Researcher: A proline sits in a helical stretch of the RelG toxin from Methanomicrobiales, on the face our nanobody is modelled against.

The target sequence is: MTYTVTYTARARRDLQNLPPEAARRIIRSVAGIRENPYRHVRKLAGFSRTPVYRLRVGQYRVVLTIEDERLLILVLEAGHRSSIYR

The starting nanobody, numbered sequentially rather than by an antibody scheme, is: QVQLVESVGGLVQPGDSLRLSCAASGPTFSSYDMAWFRQVPGKEREFVSHISPGGSTNYADSVEGRFTISRDSAKRTVYLQMNTLAPEDTAAYYCAAALLLDPDDPGDLLLQSWGQGTLVTVSS

Predicted starting complex, target first:
């Protein structure tokens, strides 16, 4: 089963604000988890009715949700680890 | 931040060829996907072609087989060779630096910067 990746408007802006090499690494890494997303992410604690996960990409962090019924990975945010605290 | 400057376009006859170039300045040319878009006044910009940092290319159906995108990392330049031009190809052509979000949807580019555009007119 391969998940489809979608980026929110916030995530797109975040990627635009990163060095292009970093943004490209993030995009490739997110694409790389599509067949087994749960093996590569860590669940974040919170109040959300929808669980939120984190993917580590070197010094960068990607915040995303996973919807199994739609086979959808939705990227919510991306940034340097100092900007996305975990 | 990358700055992009397109070559001067032109007025040509149907069946002619024209080559556009786009010179990039700034430190990150080799990391961007590069693309060409075009716009007819009163219409939305449309995707024409894309080339990845590694050289993979994609084309809109309307230009595939007639147009060729290429890049030269040493000259920090991207080219669009337009062959067999028709009046329908008349448009302002824009070079763009971008990030390809999905290889299966090459028109969904996260755009970083645009050139000023250059007019190509194919007479009837």
């Amino acid at each position: 089963m391969t998940y489809t990746v979608t980026y929110t408007a916030r995530a797109r802006r975040d990627l635009q604000n990163l060095p292009p090499e970093a943004a490209r690494r993030i995009i490739r890494s997110v694409a790389g988890i599509r067949e087994n997303p749960y093996r590569h992410v860590r669940k974040l604690a919170g109040f959300s009715r929808t669980p939120v996960y984190r993917l580590r990409v070197g010094q960068y962090r990607v915040v995303l949700t996973i919807e199994d019924e739609r086979l959808l990975i939705l990227v919510l945010e991306a940034g340097h680890r100092s900007s996305i605290y975990r | 931040q990358v700055q992009l400057v397109e070559s001067v376009g032109g007025l040509v006859q149907p069946g002619d060829s024209l080559r556009l170039s786009c010179a990039a300045s700034g430190p990150t040319f080799s990391s961007y996907d590069m693309a060409w878009f075009r716009q007819v006044p009163g219409k939305e910009r449309e995707f024409v072609s894309h080339i990845s940092p590694g050289g993979s290319t994609n084309y809109a159906d309307s230009v595939e087989g007639r147009f060729t995108i290429s890049r030269d990392s040493a000259k920090r330049t991207v080219y669009l060779q337009m062959n067999t031009l028709a009046p329908e190809d008349t448009a302002a052509y824009y070079c763009a630096a971008a990030l390809l979000l999905d290889p299966d949807d090459p028109g969904d580019l996260l755009l970083q910067s645009w050139g000023q555009g250059t007019l190509v007119t194919v007479s009837s």

Modeller: That proline is target P20, touched by binder residues T28, S31 and Y32 in CDR1. CDR2 meets target R24, while CDR3 covers Y7, R12, L15, Q16 and I27. All structures and binding changes here are computed predictions, not measurements. Each mutant is compared with the template, the best design so far.

Researcher: Suppose we introduce Y32A into the binder. What happens to binding?

Modeller: It probably weakens. The tyrosine lies against target P20, and with alanine there is no reliable pose. Aromatic rings stack well on proline, and a methyl group presumably cannot replace that surface.

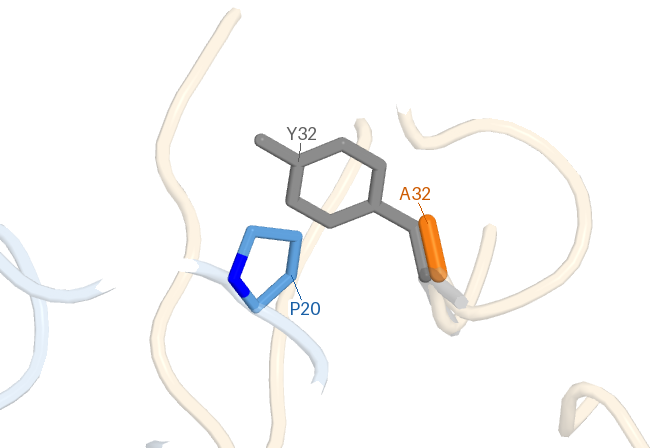
Y32A near target P20, overlaid on the template's pose, with the old side chain gray, the new one orange and target residues blue. Here and below, any dashes link polar atoms that lie close in one sampled model; the description keeps to bonds found in a majority of the models.

Researcher: Should I worry about S31V?

Modeller: No, it should enhance binding greatly. Valine gives up serine's hydrogen bond to target E21, but still touches P20 and E21 and also reaches R24. Binder L99 gains contact with target A23. The added nonpolar surface seems to outweigh the lost bond. This becomes the template.

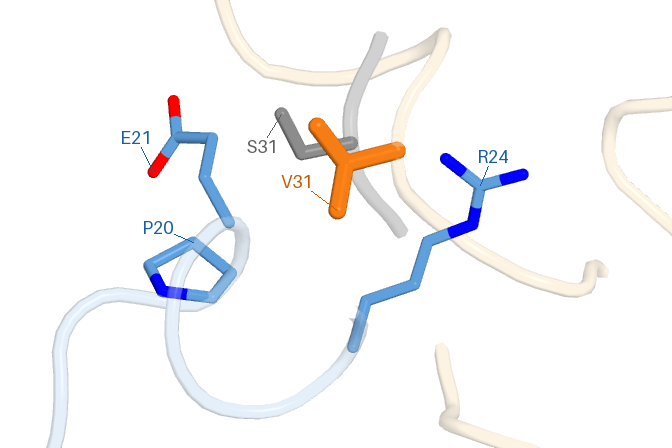
S31V with target P20, E21 and R24.

Researcher: With V31S+D108A+Q112M, is binding tightened or loosened?

Modeller: Tightened, the prediction says. The restored serine loses target R24, which now forms a salt bridge with binder D33. In CDR3, alanine gives up the bridge to target R12, while methionine settles against target Q16, which glutamine only grazed. No edit can be credited alone, but the R12 bridge is evidently dispensable. All three carry forward.

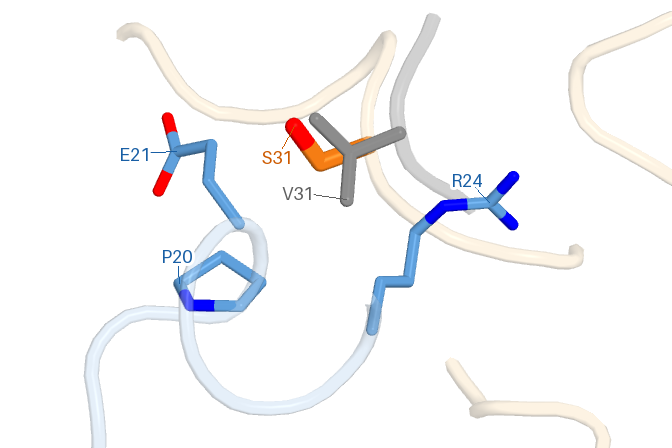
V31S with target P20, E21 and R24.

Researcher: Is S31K+L101V+P103I an improvement over the template?

Modeller: No, it is predicted to be a large step backward, with no dependable pose. In the template, S31 meets target P20 and E21, L101 meets Y7 and I27, and P103 meets A31. Shortening the leucine or losing proline's rigidity could unsettle CDR3, but the effects cannot be separated.

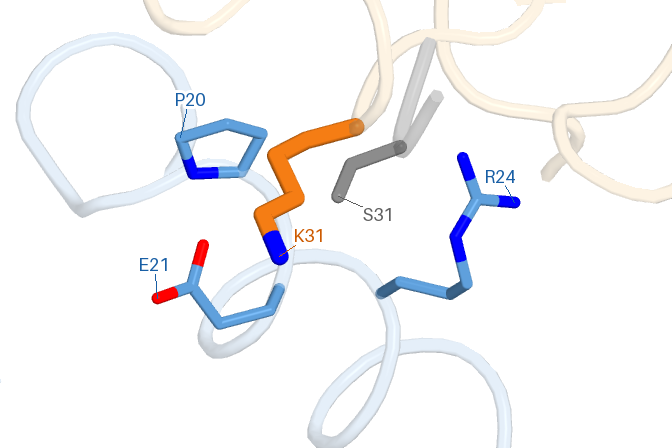
S31K with target P20, E21 and R24.

Researcher: Could L101Q alone give a tighter hold?

Modeller: No, the expected hold is much looser, and no convincing pose emerges. Leucine rests on the ring of target Y7 and the hydrocarbon of I27. Glutamine is similar in size but polar, so this patch appears to need a hydrophobic partner.

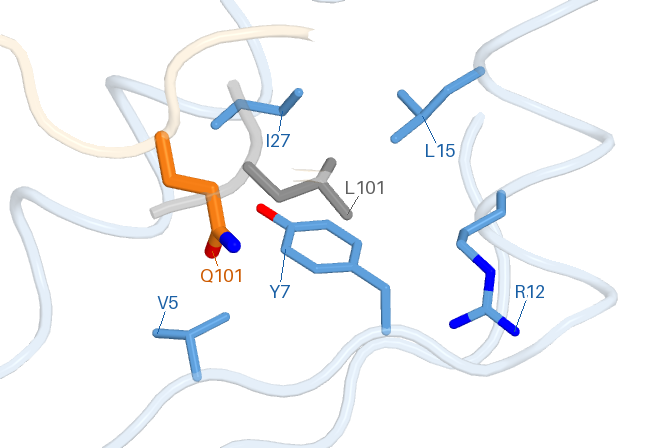
L101Q with target V5, Y7, R12, L15 and I27.

Researcher: What would S31R+D33Q+L101W do to binding?

Modeller: It would probably weaken sharply. The nanobody adopts a different pose. R31 leaves target P20 and E21 for F47, and Q33 merely brushes G46 instead of bridging to R24. W101 leaves Y7 and I27 for A45, with a hydrogen bond between backbones. These contacts apparently make a poor substitute for the original site.

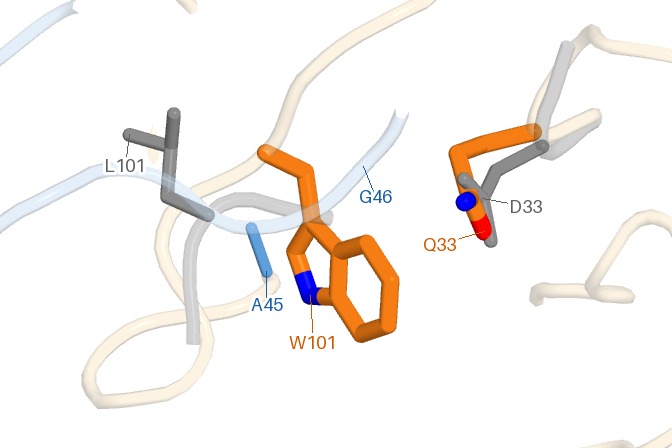
L101W and D33Q with target A45 and G46, the old binder overlaid on the new pose.

Researcher: Is L110F cause for concern?

Modeller: Yes, binding is predicted to worsen greatly. Binder L110 nestles against target R12, L15 and Q16, and phenylalanine leaves the placement uncertain. Both are hydrophobic, so shape is the likely problem: a broad, rigid ring may not fit where a branched chain does.

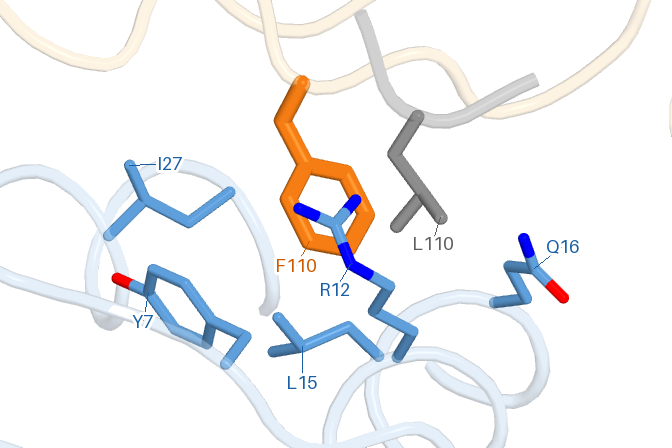
L110F with target Y7, R12, L15, Q16 and I27.

Researcher: Does Y32T+L101Y+L109F tighten or loosen binding?

Modeller: It loosens it considerably, by the look of the prediction, and no pose is trustworthy. The mutant removes the ring against target P20 and puts a larger, more polar side chain by Y7 and I27. Both positions have already proved sensitive. Binder L109 has no consistent target contact, and its share is unknown.

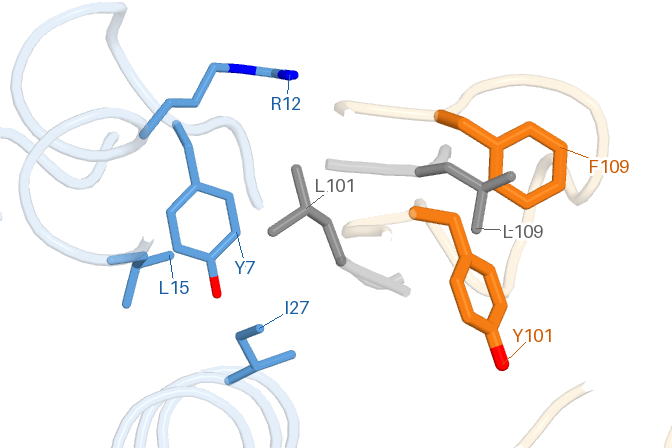
L101Y and L109F near target Y7, R12, L15 and I27, overlaid on the template's pose.

Researcher: Does S31Q improve on the template?

Modeller: No, predicted binding is on par. Glutamine touches target P20 and E21 just as serine does. There seems to be room for a longer side chain, but it finds no new partner, so serine stays.

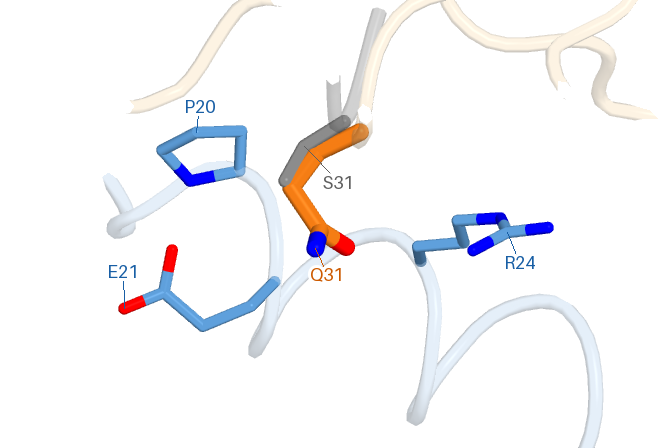
S31Q with target P20, E21 and R24.

Researcher: Might T28L+L99D+L100Y strengthen the hold?

Modeller: No, the modelled hold is far looser, without a credible pose. In the template, T28 touches target P20, L99 leans on I27, and L100 only skims I27. Placing aspartate's charge against a hydrocarbon is a plausible cause, though the other edits may contribute.

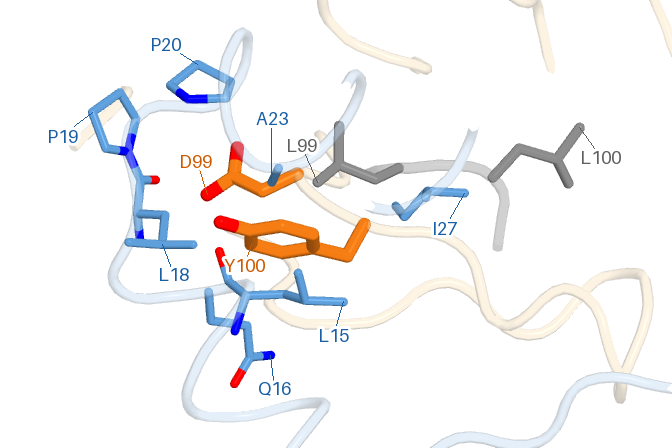
L100Y and L99D near target L15, Q16, L18, P19, P20, A23 and I27, overlaid on the template's pose.

Researcher: Suppose we make S31G+L99F+L101K. How does binding respond?

Modeller: It likely weakens, and the pose shifts. G31 trades target P20 and E21 for a backbone hydrogen bond to R24, and F99 spreads from I27 onto P20, A23 and R24. K101 leaves Y7 and I27 to bond with the backbone of target V5. Binder L110 slides from L15 and Q16 toward that vacated patch, M112 meets R12, and L111 loses its backbone bond to Q16. Losing the leucine at 101 may drive this rearrangement.

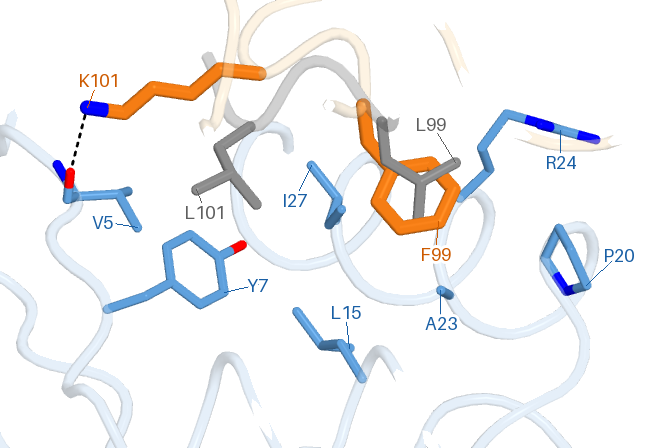
L99F and L101K with target V5, Y7, L15, P20, A23, R24 and I27.

Researcher: Need I worry about P103F?

Modeller: Yes, predicted binding worsens. Proline sits against the small target A31, whereas phenylalanine lies against R28. The ring may fit less well, or the loop may miss proline's stiffness. The contacts do not settle which.

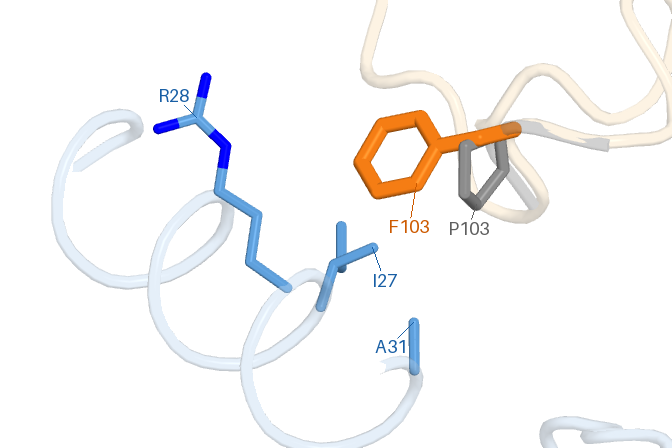
P103F with target I27, R28 and A31.

Researcher: With L99F+A108G+M112I, is binding tighter or looser?

Modeller: Seemingly neither, as modelled. F99 keeps target I27 and adds P20 and A23. Isoleucine meets Q16 as methionine does, and position 108 still has no lasting contact. However, binder D33 loses its salt bridge to target R24, so gains and losses may cancel. The template stays.

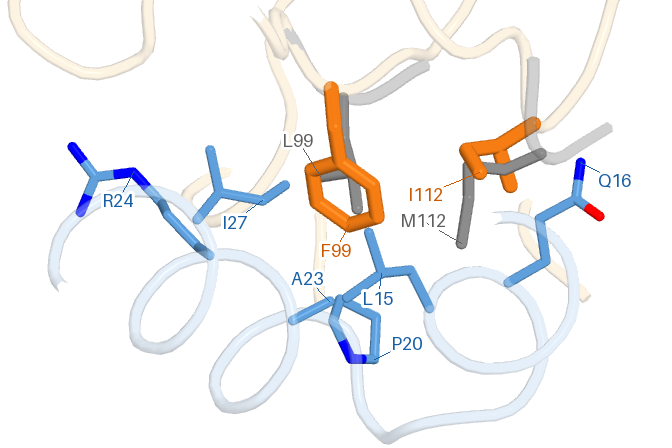
L99F and M112I with target L15, Q16, P20, A23, R24 and I27.

Researcher: Is S31V+P53Y+L99F an advance on the template?

Modeller: Yes, a predicted improvement. V31 keeps target P20 and E21 and adds R24, both by packing and through a backbone hydrogen bond. In CDR2, tyrosine retains proline's contact with R24 and hydrogen bonds to R28. F99 extends from I27 across P20, A23 and R24. Binder L101 and the backbone of L109 also engage target R12. Arginine offers a hydrocarbon stem as well as a charged tip, so surrounding R24 may explain the gain, though the credit is shared. This is the new template.

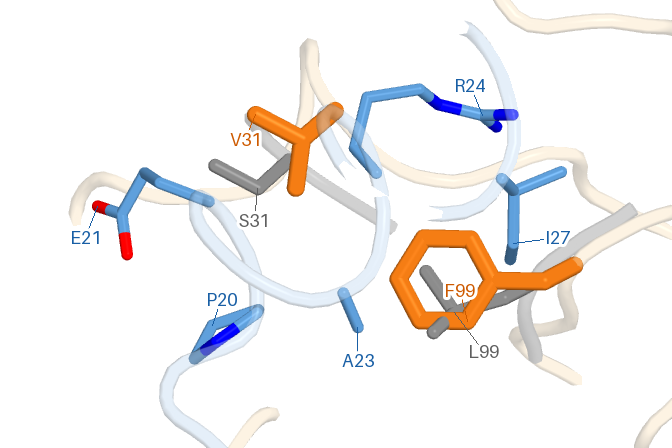
L99F and S31V with target P20, E21, A23, R24 and I27.

Researcher: Could Y53W+D102T+P103W grip the target more tightly?

Modeller: No, the predicted grip is much looser. W53 touches target R24 and R28 but lacks tyrosine's hydrogen bond. Position 102 goes from grazing T4, V5 and R34 to grazing only V5. W103 leaves A31 and hardly reaches R34, and binder D104 loses its salt bridge to that arginine. The added bulk seems a poor trade for these interactions.

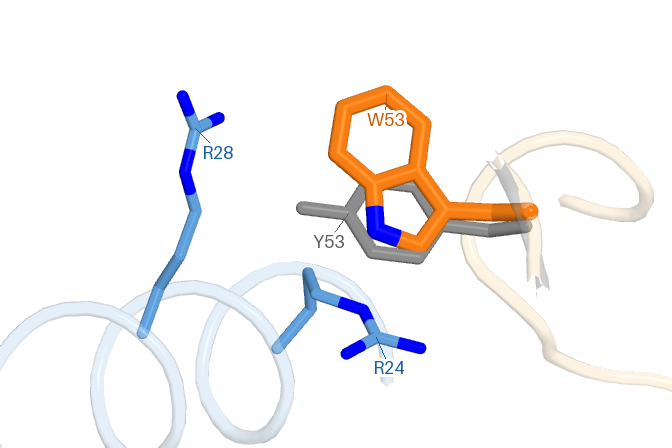
Y53W with target R24 and R28.

Researcher: What would happen with V31F+L100M+P103R?

Modeller: Probably little change in binding. F31 preserves valine's contacts with target P20, E21 and R24, and M100 remains on the fringe of I27. R103 loses A31, while the D104 bridge to R34 and the L109 backbone bond to R12 disappear. Those contacts may be secondary, or the larger ring may compensate. The template is unchanged.

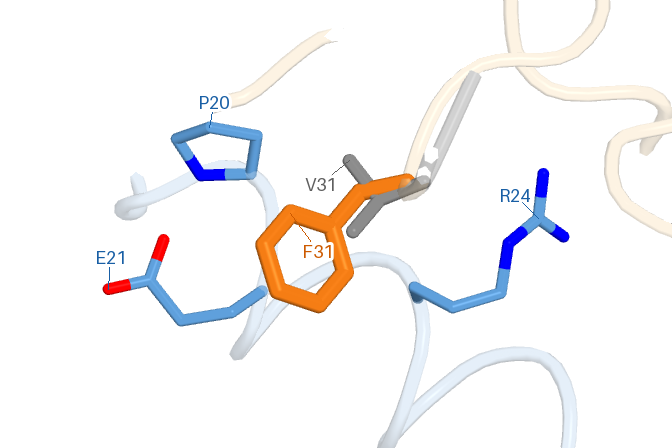
V31F with target P20, E21 and R24.

Researcher: Should Y53E+L101G+L111F worry me?

Modeller: Yes, binding is predicted to fall steeply. E53 forms salt bridges with target R24 and R28, and F111 keeps the backbone bond to Q16. But G101 scarcely touches V5, Y7 and I27, and binder L110 takes up contact with the latter two. V31 loses P20 and its bond to R24, and D33 loses its bridge. Charge pairing apparently cannot offset these losses, with the missing leucine a likely contributor.

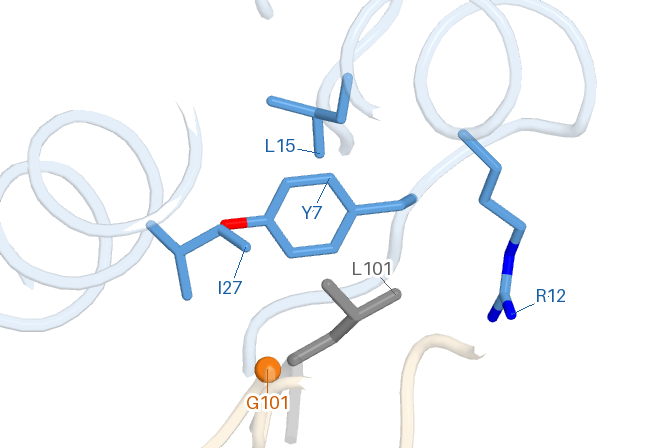
L101G with target Y7, R12, L15 and I27.

Researcher: On this template, does L110F tighten or loosen binding?

Modeller: The prediction has it greatly loosened. Once again, replacing the leucine against target R12, L15 and Q16 leaves no reliable pose. The changes elsewhere do not appear to make room for a ring.

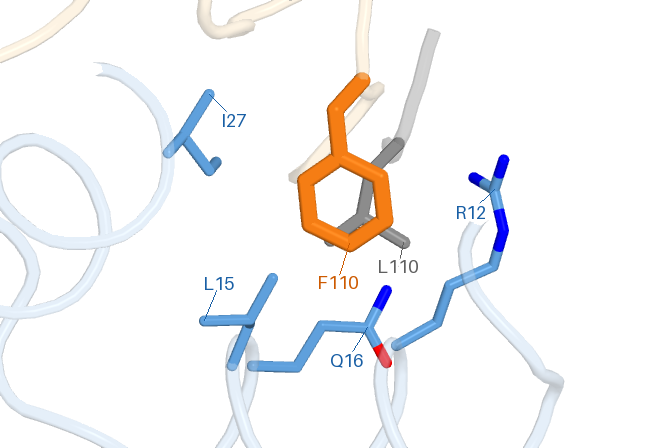
L110F with target R12, L15, Q16 and I27.

Researcher: Which design comes out best?

Modeller: The one carrying S31V+P53Y+L99F+D108A+Q112M relative to the start. It is predicted to bind far better, with a confidently modelled interface.

Its sequence is: QVQLVESVGGLVQPGDSLRLSCAASGPTFSVYDMAWFRQVPGKEREFVSHISYGGSTNYADSVEGRFTISRDSAKRTVYLQMNTLAPEDTAAYYCAAAFLLDPDDPGALLLMSWGQGTLVTVSS

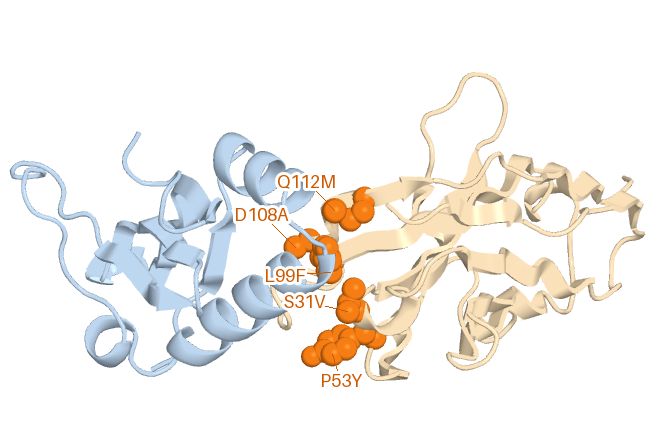
The final complex, with the target pale blue, the binder pale orange and side chains that differ from the start as orange spheres.

Researcher: What does this target want from a binder?

Modeller: The predictions favor close nonpolar packing along its helical face. Keep binder L101 against target Y7 and I27, L110 against R12, L15 and Q16, and the Y32 ring against P20. The best design adds F99 across P20, A23, R24 and I27, and M112 on Q16, though neither is tested alone. Position 31 tolerates several uncharged side chains, with valine giving the clearest gain.

Polar contacts complete the interface: binder D33 pairs with target R24, Y53 bonds to R28, and the L111 backbone holds Q16. The salt bridge from position 108 is unnecessary.

The predictions argue against a ring at 110, phenylalanine at 103, and shrinking Y32. Every mutant that replaces L101 fares worse, as does the one with a charge at 99. Although the site is rich in arginines, extra salt bridges do not appear to make up for lost hydrophobic fit.